Designing a nanobody against an anti-sigma factor antagonist

The target is an anti-sigma factor antagonist from Pseudomonadota.

Target sequence: MAMQINTSTAGDKAIIRLAGRFDFNDHRTFKMNYEPLLLLATVKTLEIDMEGIEYLDSSALGMMMLLRERSQAVGKTVVLSKPSSTVAQVLDIANFSKLFTITK

Starting nanobody, numbered sequentially along the chain: EVQLVESGGGLVQAGGSLRLSCAASGSYRFTGLSRWYRQAPGKQRELVASIFGGGVTRYVDSVKGRFTISRDNAENTLYLQMNSLKPEDTAVYYCWDIRDLYRGVGYWGQGTQVTVSS

Backbone model:
């Protein structure tokens, strides 16, 4: 039920794997996991792997937007990967396809 | 049934300011994703500004730095502060809000006219 988050790096990419429910309760945990990655000079791309995500609320969408803004400020790109069909519909409502590269 | 009602529109000279408000009927609360759209005659309705849960905001480039979207939980009101208005900002402005991203299509206001004269 609660959000689970794991990070790893490979080459110039960092992967943030999310699972479960990503909502307003997860602000601090999400931030604590991505902030160190923004400091890594070798990382150029942050991939948010959404395969395990079952639910997003509007606060989660806002947190992903803030990550995008902060990443751009340090020259890094954010991509979203593997949303389920229902999560992809939520991303479409948020116009995220205009702002992020979204891959299957 | 949820009704959203805009107010604060009107006629203003270029360079002026307006503040739009959007109120919701009944017990509806602006806790999700809120937006302002606008539609000029003969054009498609376009997104102007968004505010997400947690307060993160986004704007289209043409209004960035001039417009500010906000909401006040105590007053349960969505706002659009519009400064340095230009004739090309002339449009009907609509508020929009969605609470359930998985089940709803969102609710639209009726619109309020903003006319900016040169």
């Amino acid at each position: 039920m609660a959000m689970q988050i794991n990070t790893s790096t490979a080459g110039d990419k960092a992967i943030i794997r999310l699972a479960g429910r990503f909502d307003f309760n997860d602000h601090r945990t999400f931030k604590m996991n991505y902030e160190p990655l923004l400091l890594l000079a070798t990382v150029k791309t942050l991939e948010i792997d959404m395969e395990g995500i079952e639910y997003l609320d509007s606060s989660a969408l806002g947190m992903m937007m803030l990550l995008r803004e902060r990443s751009q400020a340090v020259g890094k790109t954010v991509v979203l990967s593997k949303p389920s069909s229902t999560v992809a519909q939520v991303l479409d409502i948020a116009n995220f396809s205009k702002l992020f590269t979204i891959t299957k | 049934e949820v009704q959203l009602v805009e107010s604060g529109g009107g006629l203003v000279q270029a360079g002026g300011s307006l503040r739009l408000s959007c109120a919701a009927s009944g017990s509806y609360r602006f806790t999700g994703l809120s937006r302002w759209y606008r539609q000029a005659p003969g054009k498609q309705r376009e997104l102007v500004a968004s505010i997400f849960g947690g307060g993160v905001t986004r704007y289209v480039d043409s209004v960035k730095g001039r417009f500010t979207i906000s909401r006040d939980n105590a007053e349960n009101t969505l706002y659009l502060q519009m400064n340095s208005l230009k004739p090309e900002d002339t449009a009907v402005y609509y508020c929009w809000d969605i609470r359930d991203l998985y089940r709803g299509v969102g609710y639209w206001g009726q619109g309020t006219q903003v006319t900016v004269s040169s």

All structures and binding effects described here are inferred by computation, and none has been measured.

The first step mutates binder glycine 54 to aspartate in CDR2, where the glycine only grazes target Ser59. Predicted binding is greatly reduced, and the starting design stays. The variant has no reliably modelled pose, so contacts cannot explain the loss, although the loop may need glycine's flexibility.

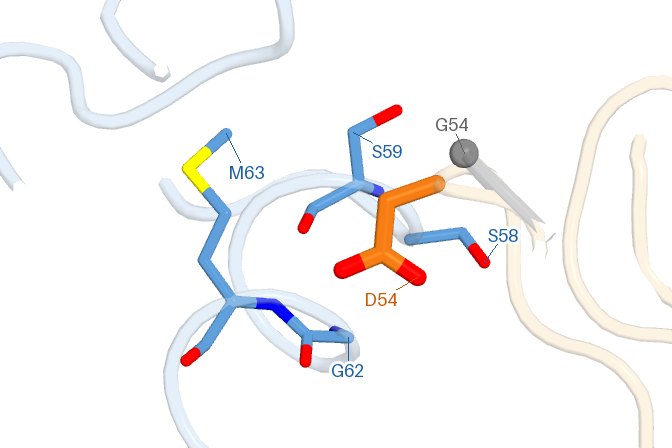
Glycine 54 to aspartate, laid onto the earlier design's pose, with the old residue gray, the new one orange and target Ser58, Ser59, Gly62 and Met63 blue. These views use one predicted model apiece and draw its polar contacts as dashes; some don't hold up in repeat predictions, and the text doesn't count them.

Next comes binder glycine 53 to serine. This CDR2 glycine hydrogen bonds through its backbone to target Ser58. Computed binding goes down sharply. Serine keeps that bond and adds one to the backbone of target Ser59, so the cost may lie in fitting a side chain into the loop.

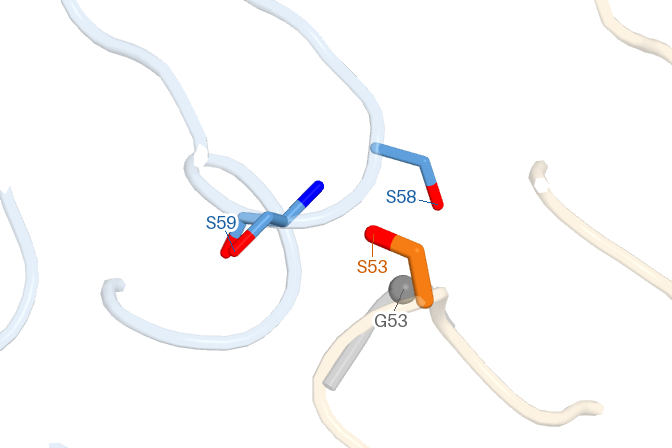
Glycine 53 to serine, beside target Ser58 and Ser59.

The third step pairs binder arginine 35 to glutamate with glycine 54 to methionine. Arg35, in CDR1, hydrogen bonds to the backbone of target Ile93, while Gly54 brushes target Ser59. The pair underperforms badly in silico. The binder sits differently, with Glu35 touching and hydrogen bonding to target Ser58 but lying near the negative target Asp57, and Met54 finding no lasting partner. Glutamate cannot donate a bond to a backbone carbonyl as arginine can, which may matter, but either mutation could be responsible.

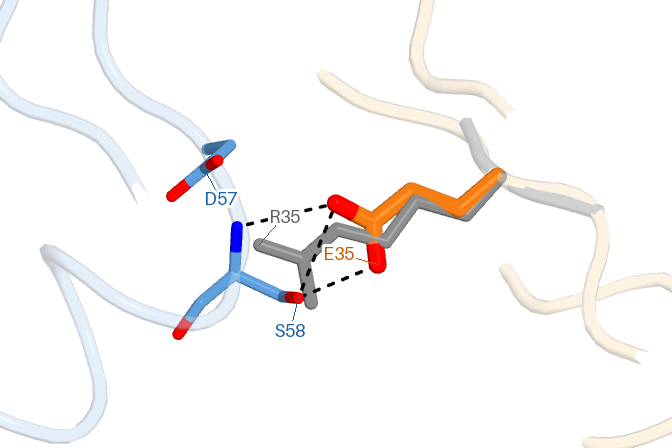
Arginine 35 to glutamate, with the old binder laid onto the new pose, near target Asp57 and Ser58.

In CDR3, the next mutation is leucine 101 to arginine. The leucine rests against target Asp57, Ser58, Leu61 and Val90. Predicted binding falls far below that of the starting design. No dependable pose emerges, but a charged group plausibly suits the nonpolar Leu61 and Val90 poorly.

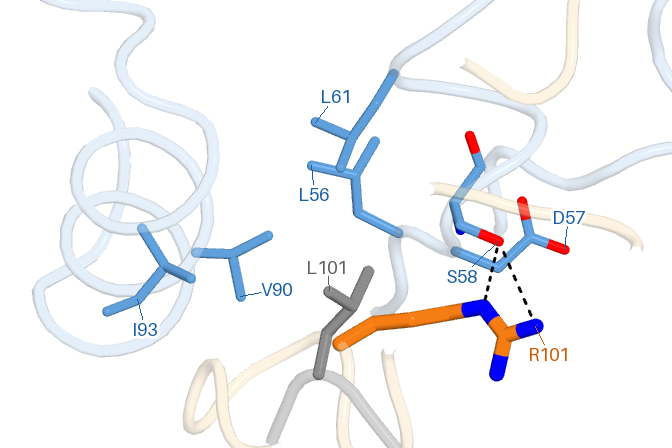
Leucine 101 to arginine, among target Asp57, Ser58, Leu61 and Val90.

The fifth step changes binder glycine 53 to alanine, at the backbone hydrogen bond to target Ser58. Computed binding drops steeply. The bond survives and the methyl group touches target Ser58 and Ser59. Since even this small addition is costly, the loop may rely on a backbone shape that glycine adopts most easily.

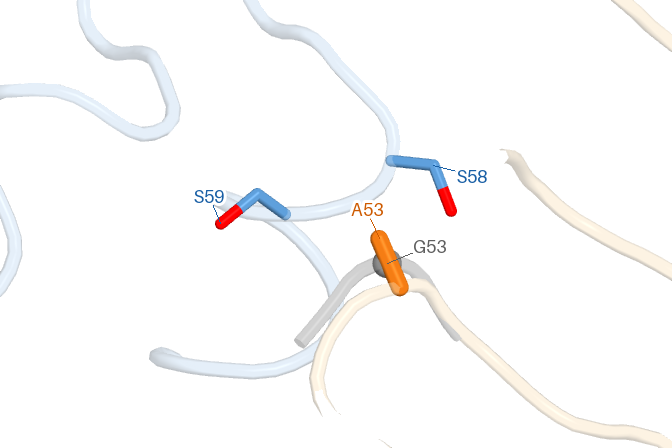
Glycine 53 to alanine, beside target Ser58 and Ser59.

The sixth step combines arginine 58 to methionine in CDR2 with glycine 106 to histidine in CDR3. Binder Arg58 lies against target Met65 and forms a salt bridge with Glu69, but is also near the target's positive Arg68. Binder Gly106 has no persistent contact. The pair outperforms the starting design in silico, and both mutations are carried forward. Met58 touches target Met65 and Leu99, while His106 still has no regular partner. Nonpolar contact and relief from repulsion may outweigh the lost salt bridge, though neither mutation is tested alone.

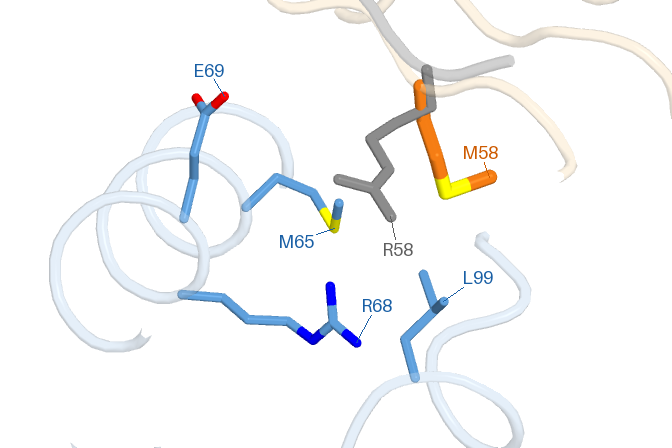
Arginine 58 to methionine, with target Met65, Arg68, Glu69 and Leu99.

On this new background, binder glycine 53 to arginine replaces the residue whose backbone bonds to target Ser58. Predicted binding is reduced. Arg53 forms a salt bridge with target Asp57, touches Phe24, Ser58 and Ser59, and bonds through its backbone to both serines. However, binder Gly32 loses its bond to target Ser58. The new contacts may only partly repay the cost of replacing glycine.

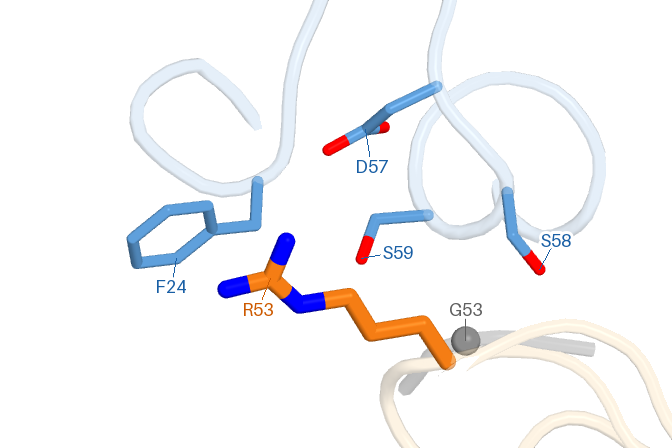
Glycine 53 to arginine, with target Phe24, Asp57, Ser58 and Ser59.

The eighth step joins binder glycine 53 to tryptophan with glycine 54 to glutamate. The former glycine bonds to target Ser58 and the latter skims Ser59. Computed binding goes down a long way. Trp53 meets target Phe24 and Ser59, while Glu54 touches target Gly62 and Met63 and bonds to Ser59 and the Met63 backbone. Binder Val56 shifts from target Gly62 to Met65. The backbone bonds from binder positions 32, 33 and 53 to target Ser58 all disappear, a likely cost that cannot be assigned to either mutation alone.

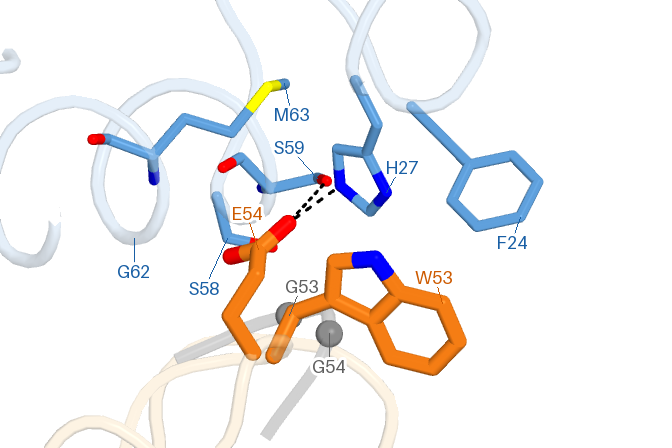
Glycine 53 to tryptophan and glycine 54 to glutamate, with target Phe24, Ser58, Ser59, Gly62 and Met63.

Also in CDR2, phenylalanine 52 to leucine replaces a ring that covers target Leu61, Gly62, Met65 and Phe96. The variant underperforms the best design so far in silico. Leucine reaches only Leu61 and Gly62, and binder Leu101 loses touch with target Ser58 and Leu61, although binder Gly53 gains a bond to the Ser58 backbone. The smaller side chain probably leaves this hydrophobic patch underfilled.

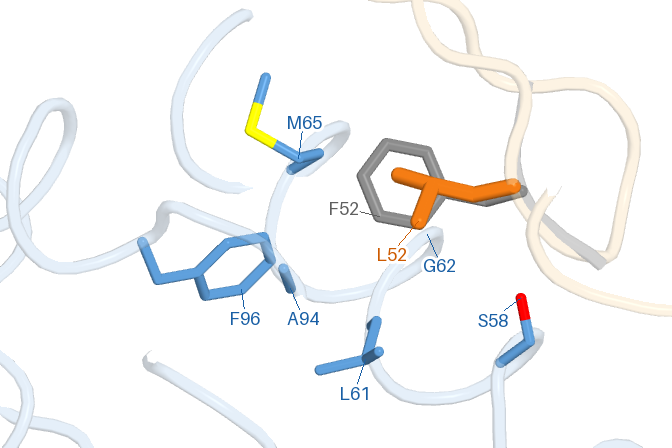
Phenylalanine 52 to leucine, with target Leu61, Gly62, Met65 and Phe96.

The tenth step takes binder methionine 58 to tyrosine, where the methionine contacts target Met65 and Leu99. Predicted binding is improved, and Tyr58 joins the best design so far. Its partners are the same, so the contacts alone do not explain the gain. A broad, rigid ring may cover them better than a flexible chain does.

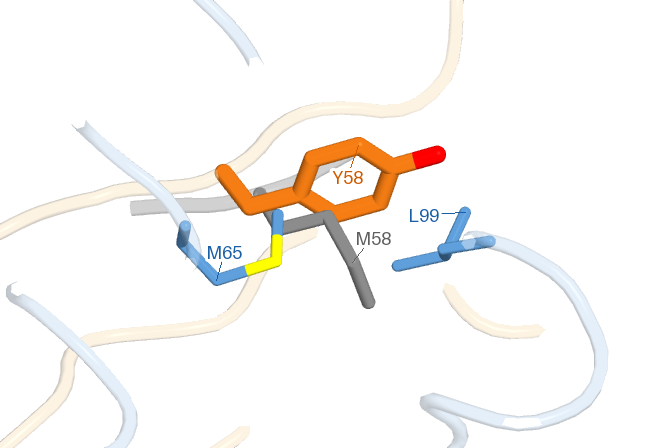
Methionine 58 to tyrosine, against target Met65 and Leu99.

In CDR1, glycine 32 to alanine alters another residue whose backbone bonds to target Ser58. Predicted binding is essentially unchanged, and glycine stays. Ala32 keeps the bond, while neighbouring Leu33 loses its own to the same serine. A methyl group seems tolerable here without offering an advantage.

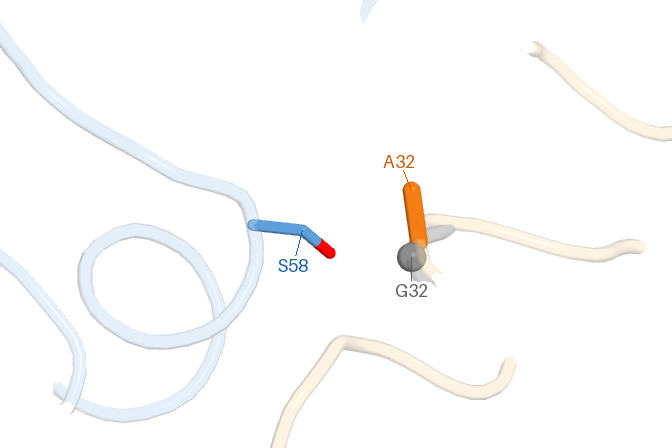
Glycine 32 to alanine, beside target Ser58.

Binder leucine 33 to serine follows, at a residue that also uses its backbone to bond to target Ser58. Computed binding goes down. Serine preserves that bond, but binder Gly32 loses its bond to target Ser58, Arg35 its bond to the target Ala94 backbone, and Ile98 its contact with target Ile93. These scattered losses suggest that leucine helps position other binder residues.

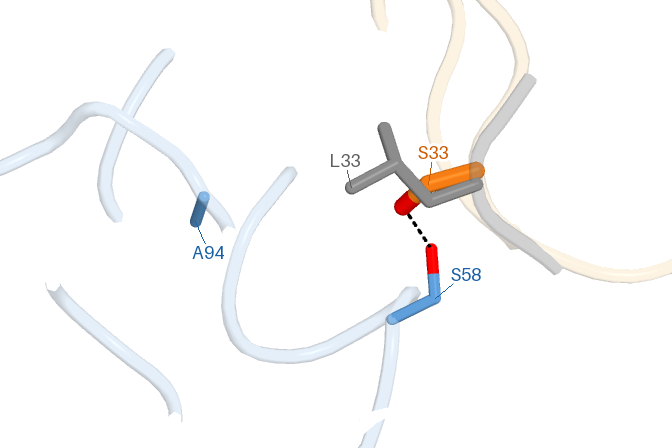
Leucine 33 to serine, with target Ser58 and Ala94.

The thirteenth step is binder leucine 33 to lysine, starting from the same backbone bond to target Ser58. This time predicted binding is greatly reduced. Lys33 touches target Ala94 but lacks the Ser58 bond, and the links from binder Arg35 to target Ala94 and binder Ile98 to target Ile93 vanish again. With both a short polar and a long charged replacement faring poorly, leucine's nonpolar bulk appears useful.

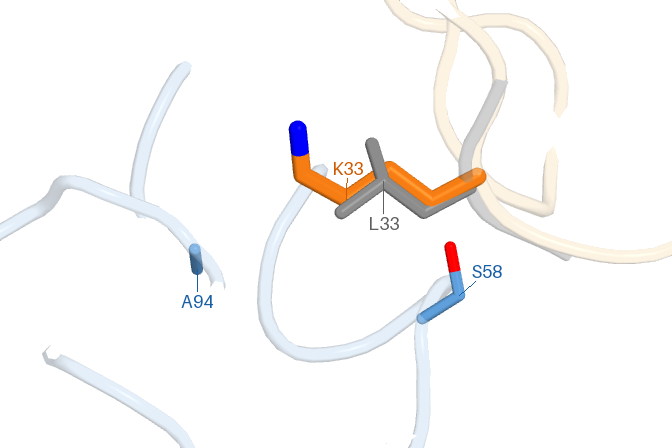
Leucine 33 to lysine, with target Ser58 and Ala94.

Back in CDR2, the mutation is glycine 53 to histidine, where the glycine backbone bonds to target Ser58. In silico, it underperforms by a wide margin. Histidine touches target Phe24, Ser58 and Ser59 and hydrogen bonds to Ser59, but neither it nor binder Gly32 retains a bond to Ser58. Once more, a side chain here seems to disturb the fit.

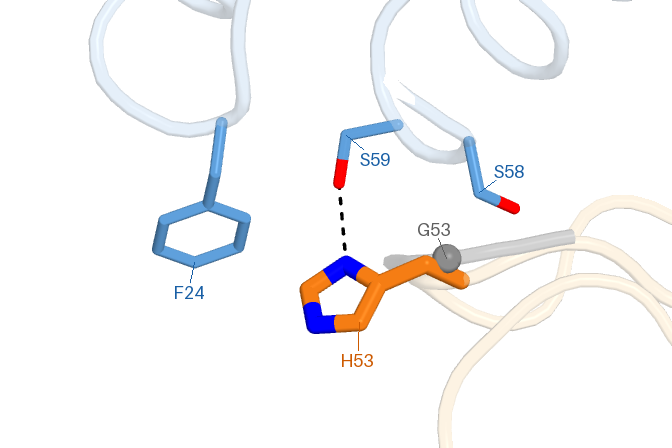
Glycine 53 to histidine, with target Phe24, Ser58 and Ser59.

The fifteenth step changes binder arginine 35 to lysine. In the best design so far, the arginine bonds to the backbones of target Ile93 and Ala94. Computed binding goes up, and the mutation is kept. Lys35 holds the Ile93 bond and exchanges the other for one to target Asn95. New contacts also join binder Leu33, Leu47 and Trp96 to target Ala94, Asn95 and Ile93, respectively. The slimmer positive side chain may let the surfaces settle closer together.

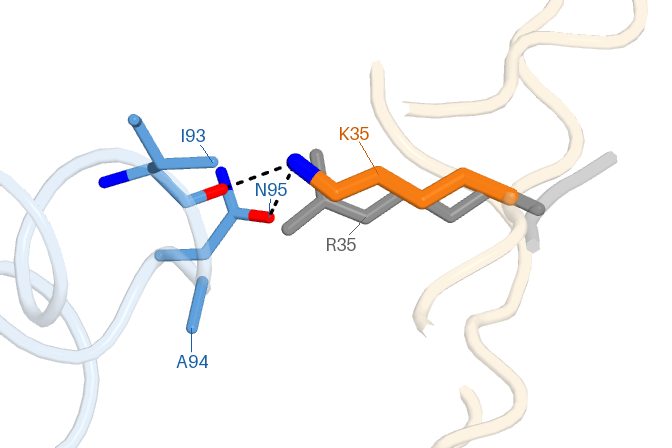
Arginine 35 to lysine, with target Ile93, Ala94 and Asn95.

The next step pairs binder phenylalanine 52 to threonine with tyrosine 102 to glutamine. Phe52 covers target Leu61, Gly62, Met65 and Phe96, while Tyr102, in CDR3, touches target Tyr55, Thr86 and Val90 and bonds to the Leu56 backbone. Predicted binding is reduced. Of those partners, Thr52 loses Phe96, and Gln102 loses Thr86 and Val90. Target Met65 trades binder Tyr58 for Val56, and target Ile93 trades binder Ile98 for Leu101, which leaves target Ser58. Lost aromatic surface is a plausible cause, though each mutation's share is unknown.

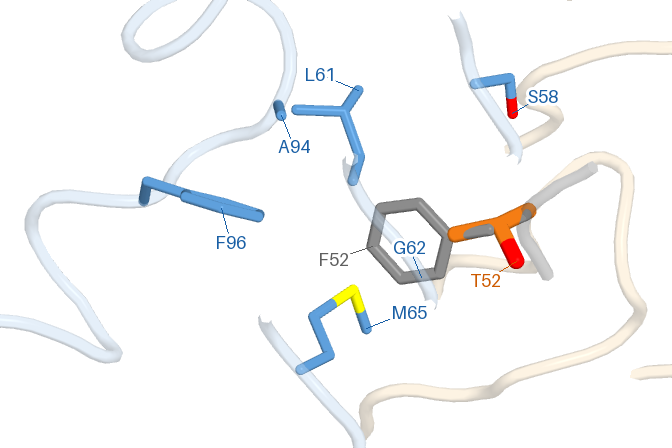
Phenylalanine 52 to threonine, with target Leu61, Gly62, Met65 and Phe96.

Binder leucine 101 to glycine removes the side chain lying against target Asp57, Ser58, Leu61 and Val90. Computed binding falls sharply. Glycine makes no sustained contact with the target. Together with the arginine result, this suggests that the site needs a side chain with both bulk and nonpolar character.

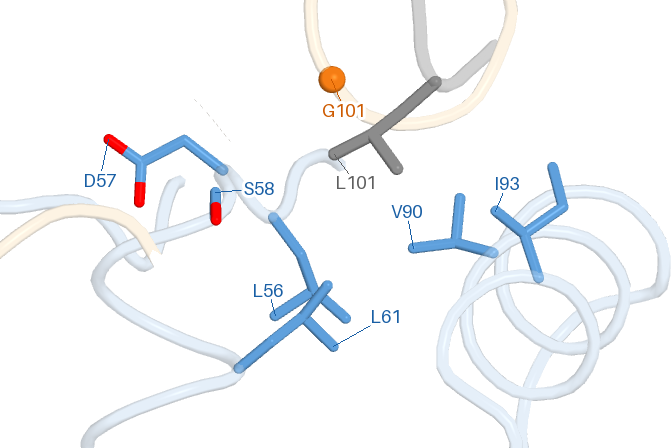
Leucine 101 to glycine, among target Asp57, Ser58, Leu61 and Val90.

The best design overall carries arginine 35 to lysine, arginine 58 to tyrosine and glycine 106 to histidine. It far outperforms the starting nanobody in silico, and its interface is modelled with confidence.

Final sequence: EVQLVESGGGLVQAGGSLRLSCAASGSYRFTGLSKWYRQAPGKQRELVASIFGGGVTYYVDSVKGRFTISRDNAENTLYLQMNSLKPEDTAVYYCWDIRDLYRGVHYWGQGTQVTVSS

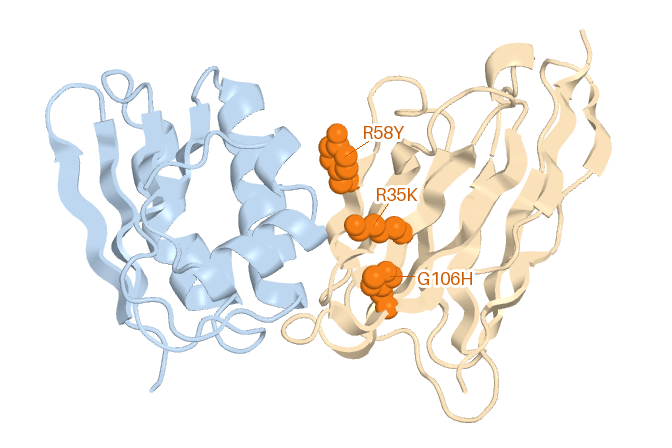
The whole final complex, with the target pale blue, the binder pale orange and the side chains that differ from the start as orange spheres.

The predictions favor a binder that covers the target's nonpolar helical surface with large hydrophobic side chains. Binder Phe52 spans target Leu61, Gly62, Met65 and Phe96, with binder Val56 alongside on target Gly62 and Leu66. At binder position 58, tyrosine is preferred to methionine over target Met65 and Leu99. Binder Leu101 supplies nonpolar bulk against target Leu61 and Val90. Binder Tyr102 extends the contact to target Tyr55 and Thr86, although its contribution is never isolated, and neither is that of His106.

On the polar side, the predictions favor backbone hydrogen bonds from binder positions 32, 33 and 53 to target Ser58, with glycine or alanine at 32, leucine at 33 and glycine at 53. Glycine also appears best at binder position 54. At binder position 35, lysine is the preferred donor to target Asn95 and the Ile93 backbone.

The changes to avoid, by these predictions, are any side chain at binder position 53, aspartate at 54, polar replacements at 33, smaller residues at 52, and arginine or loss of the side chain at 101. Extra contacts from position 53 never make up for the glycine they replace.